Q: The target is a bacterial STAS/SEC14 domain-containing protein: MQEITFITYKGVRILYEDLENAKQEDVLPWIERAKGVIRSQPEKSVLALLNVKNAKFDTEVTAALKEFAKGNEPYVKFAAVYGIEGLKEIIFKSVLTFTGRKNLVLCKTLEEAKDILASKV

The starting nanobody is: QVQLVESGGGLVQAGGSLRLSCAASGYTSSIYIMGWYRQAPGKERELVAGIFRSYPFAYYADSVKGRFTISRDNAKNTVYLQMNSLKPEDTAVYYCAAIGKGSPNYQYWGQGTQVTVSS

Backbone model:
Amino acid sequence: MQEITFITYKGVRILYEDLENAKQEDVLPWIERAKGVIRSQPEKSVLALLNVKNAKFDTEVTAALKEFAKGNEPYVKFAAVYGIEGLKEIIFKSVLTFTGRKNLVLCKTLEEAKDILASKV
Amino acid sequence: QVQLVESGGGLVQAGGSLRLSCAASGYTSSIYIMGWYRQAPGKERELVAGIFRSYPFAYYADSVKGRFTISRDNAKNTVYLQMNSLKPEDTAVYYCAAIGKGSPNYQYWGQGTQVTVSS
């Protein structure tokens, strides 16, 4: 189920960006809904949890997600990403190291992601 | 498009060694990273090792550190997995994988090569 919703975890408001099991055709409609939610929030206020577990889409849709994430940056205080594994995780961590980006982490479980985000209040 | 072909699997006694090869063909100039996964019966596929084509960094799963070495020969578009001090728990189908520009579902897969470690 491709959703975007606020959840409360340990008293902390987290934007849950659920792309679990998403396919090519699911992502662009989800992006249009998600823009309305996140970009109406105060600047640097959003604790974002992105779940891409088992998501399958090509490079065109990936580029759309990257542009979406870039446009969200003014609103995001901290982000946690779940569902990037294997060789993709190695690539992503290498990029984070090179850029020095400090407000985003990869997480191995949804519970870890929620705990980290709750610690950023 | 990229095709990956594994070779070098087989039966070996515990404590022995094997060297796996994975030859890439097709649109190989687009490959960023290659690596090896393995899948034992009844278990999920797991990453074993990975190596960038242009960056001198290799990754190893904790269970194989110090025993396995991944290497590459970019001129042959080939990666190797040298597996030393093999244990029965290393028994699995080993799959080559690659990520590059235009990868369907972000990753290309080989068909796998069986490694069996007997005591």

How does it sit?

A: All structures and binding effects here are computed, not measured. Numbering is sequential along each chain. The binder's I33 (CDR1), F52 and Y59 (CDR2), I99 (CDR3) and framework Y37 and L47 cover a helical patch around target L87, I90 and I91. CDR3 also reaches the loop at target F57 and D58.

Q: What about A58→E in CDR2 with N105→D in CDR3?

A: A58 has no stable contact, and N105's backbone hydrogen-bonds to target K88. Predicted binding is improved, making this the template for further substitutions. D105 forms a salt bridge with that lysine, a plausible gain, though the pose also shifts. E58 makes no lasting contact.

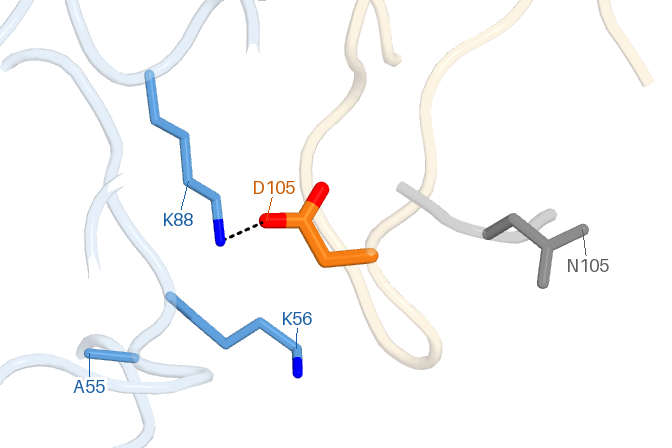
N105→D near target K56 and K88, with the old side chain gray, the new orange and target residues blue. Dashes in these pictures mark polar contacts in a single prediction; only those that persist from model to model count as bonds in the text.

Q: And D105→Q with Q107→I?

A: D105 holds that salt bridge, while Q107 rests on target L87 and hydrogen-bonds to its backbone. The candidate comes out far behind in the prediction, with no reliable pose. Removing two polar anchors may explain it.

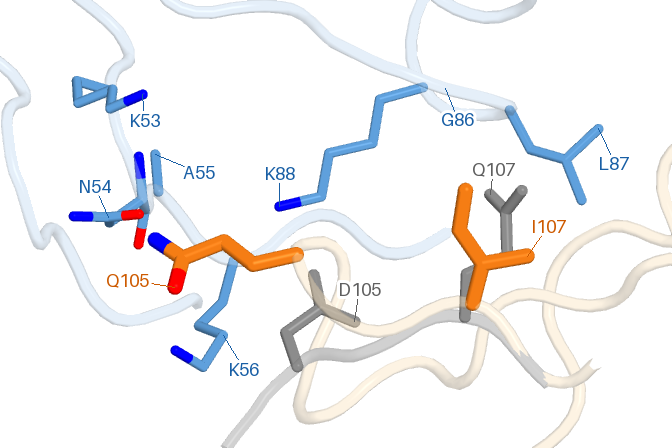
D105→Q and Q107→I on the earlier pose, near target K56, L87 and K88.

Q: What follows from M34→T and Y106→K?

A: M34 grazes target L87, and Y106 now has no stable contact. The pair is predicted to be helpful and joins the template. Neither position gains a contact, leaving the benefit unexplained.

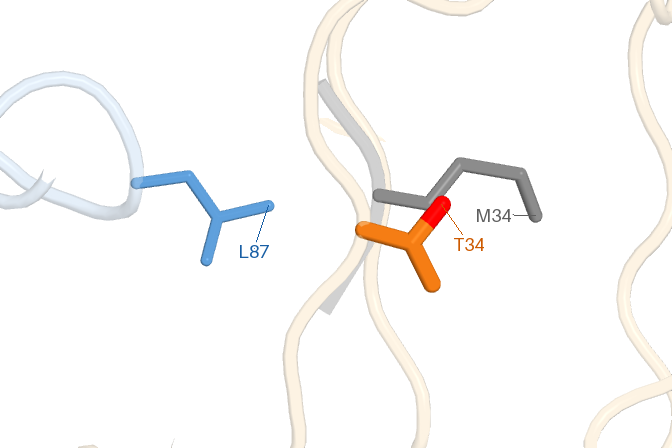
M34→T beside target L87.

Q: How do K101→L and G102→R fare in CDR3?

A: K101 brushes target F57, and G102's backbone hydrogen-bonds to target K56 and F57. The modelled interface deteriorates. R102's backbone bonds to target T59 instead, and the binder's Y32 loses target T59 and T62. Replacing glycine may reshape the loop.

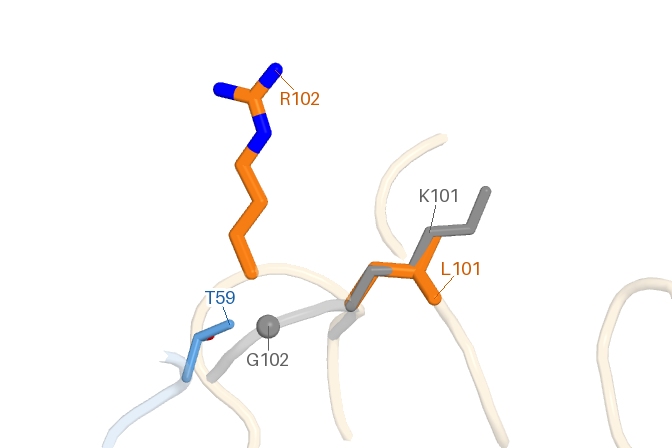
K101→L and G102→R near target T59.

Q: What about Y55→G and F57→Y in CDR2?

A: Y55 packs against and hydrogen-bonds to target K66; the binder's F57 lies on target I90, K93, S94 and T97. Predicted binding is reduced. G55 loses its hold and Y57 only skims target F98, so lost packing probably contributes.

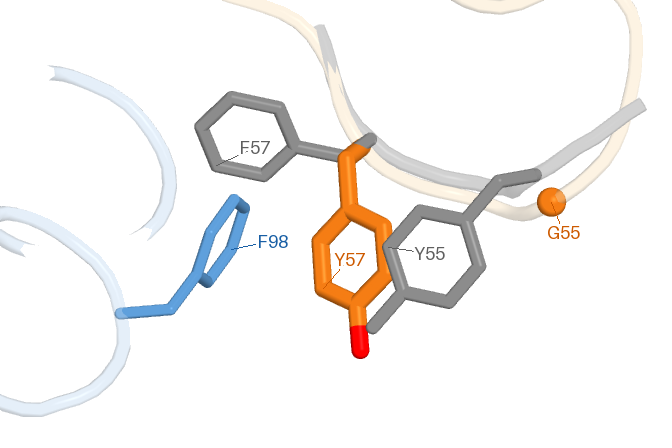
Y55→G and F57→Y near target F98.

Q: And T34→F with F57→D?

A: T34 grazes target L87, while the binder's F57 covers the helix. Predicted binding is essentially unchanged, and the template stays. F34 remains marginal. D57 makes a salt bridge with target K66 and a hydrogen bond to target S94, perhaps offsetting the lost ring.

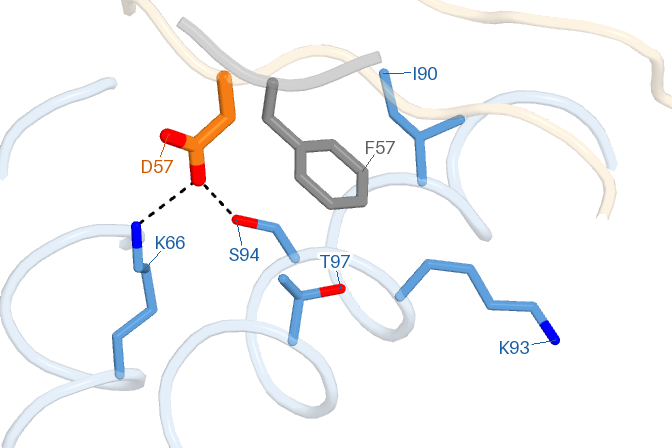
F57→D among target K66, I90 and S94.

Q: What happens with I33→V and A97→K?

A: I33 contacts target L87, I90 and I91, and A97 lies at the edge of that leucine. The candidate is much less likely to bind, by the model, and has no dependable pose. A long, charged side chain may fit poorly beside this hydrophobic patch.

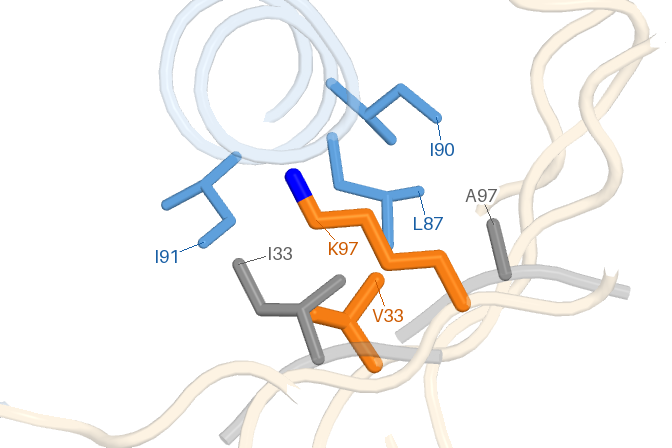
I33→V and A97→K near target L87, I90 and I91.

Q: How about G35→E, Y55→E and F57→Y?

A: G35 borders target L87, Y55 holds target K66, and the binder's F57 covers the helix. Together they are predicted to be very harmful, and no trustworthy pose emerges. Glutamate may crowd the space glycine leaves.

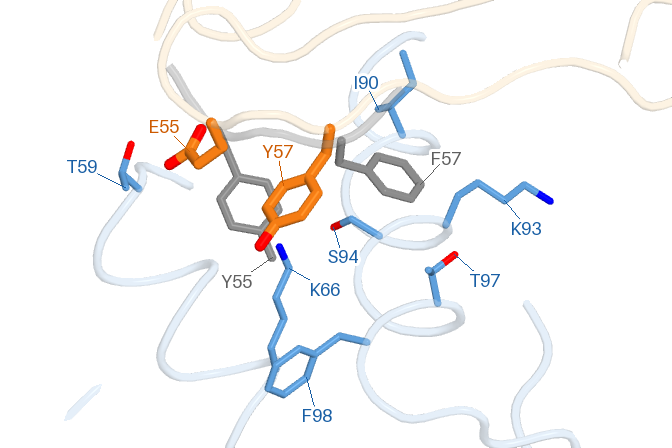
Y55→E and F57→Y on the earlier pose, near target K66, I90 and S94.

Q: And Y55→E and F57→Y with P104→Y?

A: The CDR2 residues start as before, and P104 touches target K56 and K88. The modelled interface improves, and all three enter the template. Y104 pairs backbones with target F57, packs on target F57 through T59, K88 and I91, and hydrogen-bonds to target D58, T59 and T62. Y57 keeps the helix contacts and adds target F98; E55 has no stable partner. Y104 plausibly drives the gain, and G35→E looks more suspect in the previous candidate.

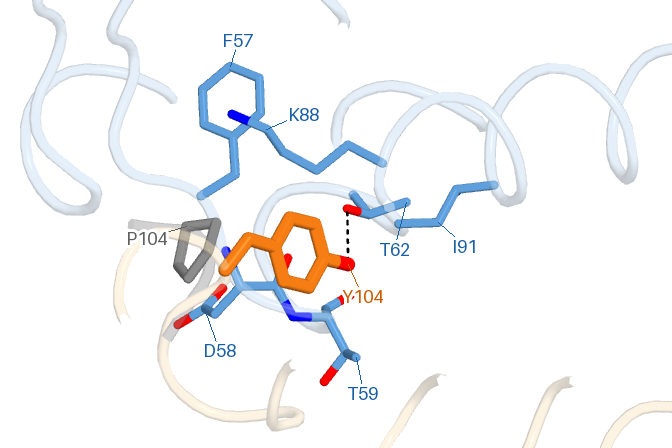
P104→Y among target F57, D58, T59, T62, K88 and I91.

Q: What do I33→V and I99→A do?

A: Here I33 touches target I90 and I91, and I99 touches target L87. This candidate falls behind in the prediction. V33 contacts target L87 and I90, while A99 still reaches the leucine. Smaller side chains probably fill the patch less well.

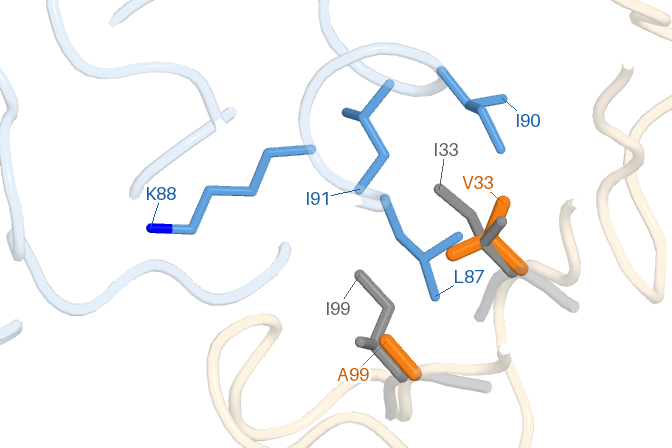
I33→V and I99→A near target L87, I90 and I91.

Q: What about G102→K and Y104→L?

A: G102 now only brushes target Q24 and D58, while Y104 has its broad network. The candidate is more likely to bind, by the model, and becomes the template. L104 keeps the backbone pairing and packs on target D58 and K88; K102 stays peripheral. I99 regains target K88 and Q107 its bond to target L87, so a better-seated CDR3 may outweigh the lost tyrosine contacts.

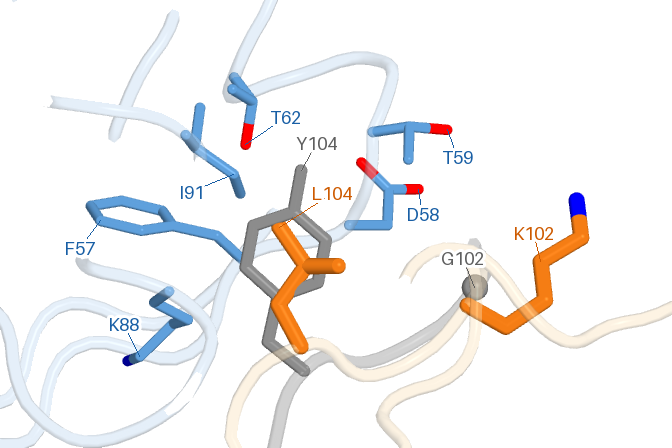
G102→K and Y104→L near target F57, D58 and K88.

Q: And I33→L with D105→P?

A: I33 covers target L87, I90 and I91, and D105 now rests against target K56. Predicted binding is sharply reduced. Both replacements keep those contacts, but I99 and L104 lose target K88. Proline may distort CDR3.

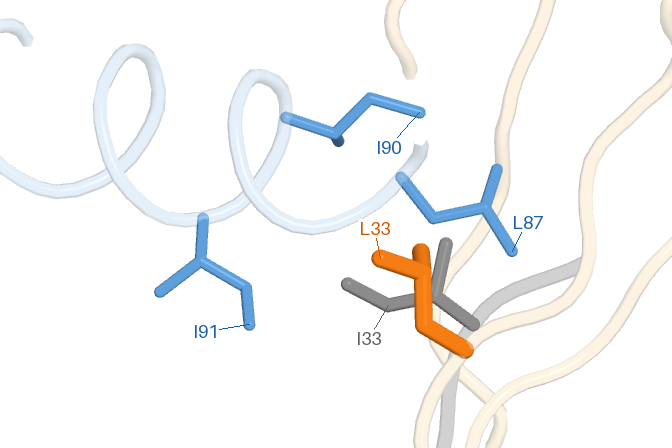
I33→L against target L87, I90 and I91.

Q: How do Y32→F and D105→R compare?

A: Y32 packs on target T59 and I91, and D105 on target K56. The modelled interface deteriorates badly. F32 retains the packing, but R105 puts positive charge beside that lysine, and L104 loses target D58 and K88. Repulsion is a likely contributor.

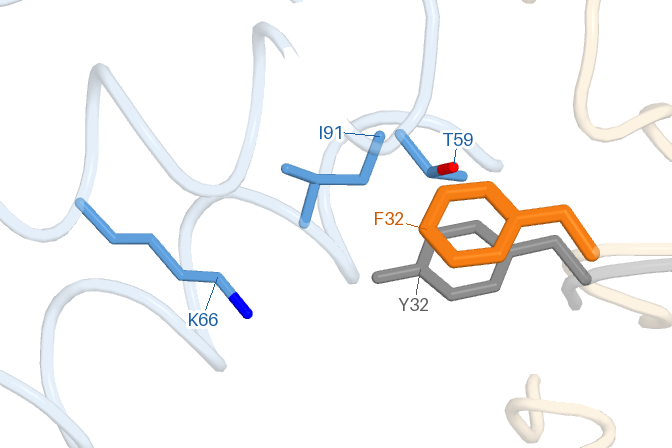
Y32→F near target T59, K66 and I91.

Q: What of I33→M, A97→K and K101→Y?

A: I33 covers the hydrophobic patch, A97 borders it, and K101 packs and pairs backbones with target T59. The trio lands far behind in the prediction, without a credible pose. Lysine at 97 is again suspect, though never tested alone.

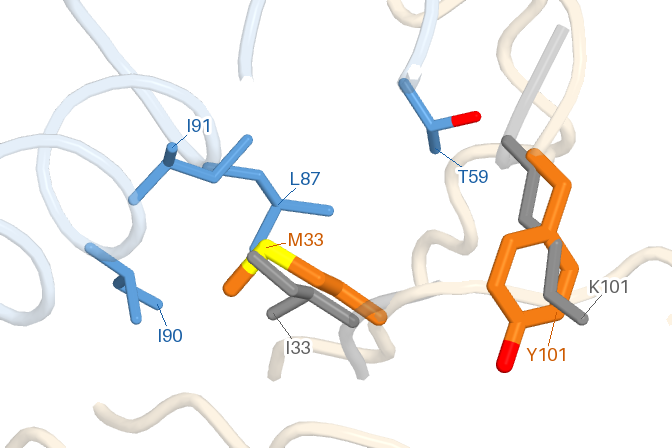
I33→M and K101→Y near target T59, L87, I90 and I91.

Q: And Y32→R with G35→Y?

A: Y32 lies on target T59 and I91, and G35 skirts target L87. These are predicted to be severely harmful, leaving the pose unresolved. As with glutamate, position 35 may lack room.

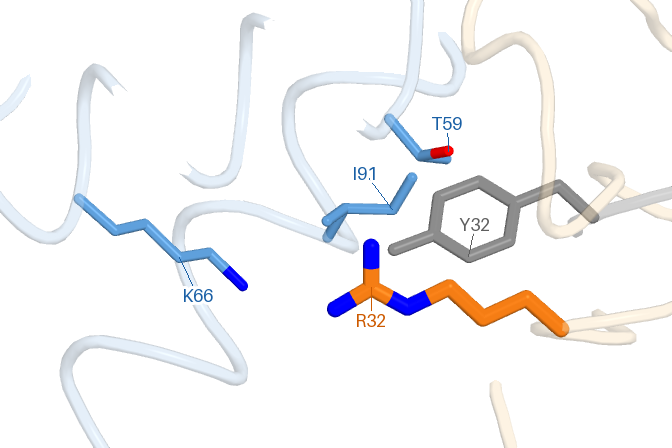
Y32→R near target T59, K66 and I91.

Q: What about F52→L, I99→R and L104→K?

A: F52 covers target I90, I91 and S94, I99 meets target L87 and K88, and L104 holds target F57, D58 and K88. The model makes this candidate less likely to bind. L52 moves to target F98, R99 keeps its neighbours, and K104 loses the backbone pairing and target K88. Weaker packing and added positive charge may both matter.

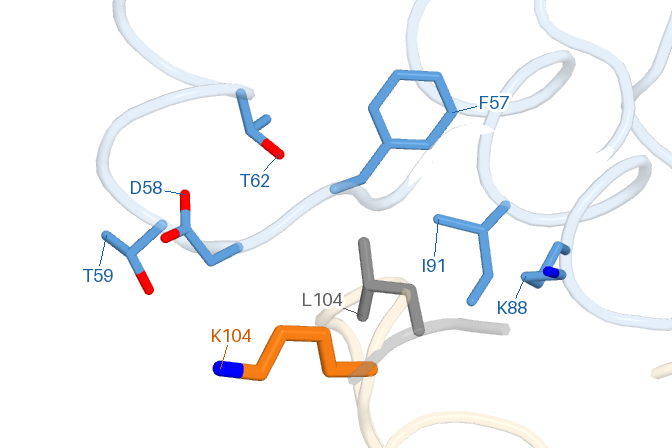
L104→K near target F57, D58 and K88.

Q: And I99→R with L104→A?

A: Both original residues pack on target K88, and L104 also holds the target loop. Predicted binding drops steeply. A104 has no stable contact and R99 sits close to the lysine, suggesting lost anchoring plus repulsion.

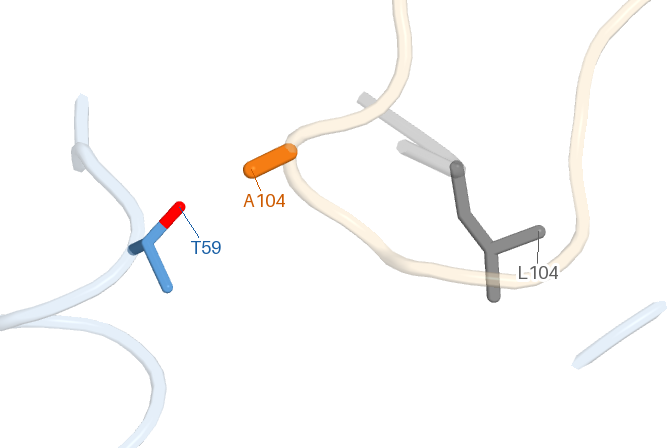
L104→A near target T59.

Q: How do I33→M, F52→Y and L104→T fare?

A: I33 and F52 share target I90 and I91, while L104 links the target loop and K88. The modelled interface deteriorates greatly. M33 loses target I91, Y52 loses target I90 while hydrogen-bonding to target S94, and T104 keeps the backbone pairing but loses target D58. New hydrogen bonds apparently do not repay the lost packing.

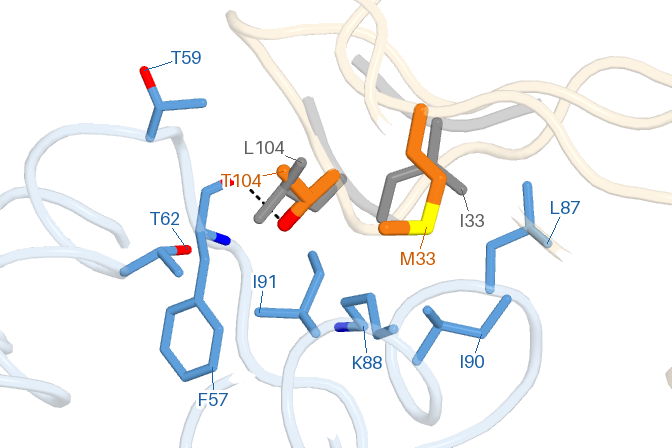
I33→M and L104→T near target F57, K88, I90 and I91.

Q: Which design is best overall?

A: The template carrying M34→T, Y55→E, F57→Y, A58→E, G102→K, P104→L, N105→D and Y106→K comes out far ahead of the start in the prediction, with a confidently modelled interface.

Its sequence is: QVQLVESGGGLVQAGGSLRLSCAASGYTSSIYITGWYRQAPGKERELVAGIFRSEPYEYYADSVKGRFTISRDNAKNTVYLQMNSLKPEDTAVYYCAAIGKKSLDKQYWGQGTQVTVSS

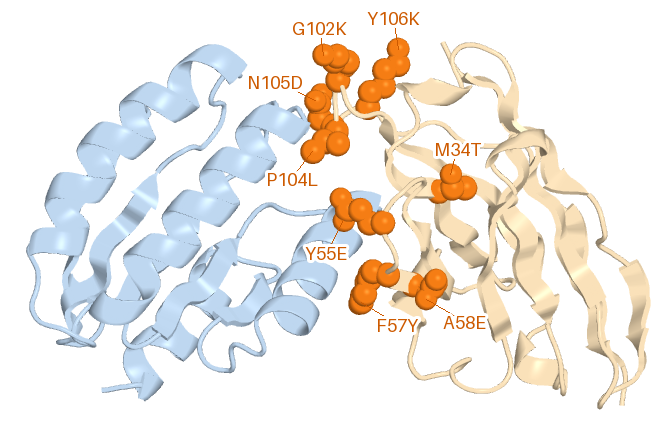
The final complex, with target pale blue, binder pale orange and side chains that differ from the start as orange spheres.

Q: What does this target want from a binder?

A: The predictions favor hydrophobic cover for target L87, I90 and I91: isoleucines at 33 and 99 and phenylalanine at 52, surrounded by Y32, Y37, L47, Y57 and Y59. Y37 and Q107 also hydrogen-bond to the backbone of target L87. In CDR3, they favor backbone pairing from 101 and 104 to target T59 and F57, leucine at 104, and aspartate at 105 near target K56 and K88.

They disfavor bulky or charged residues at 35 and 97, arginine at 99 or 105, proline at 105, and trimming the hydrophobic side chains. Because substitutions come in groups, each single-position preference remains an inference.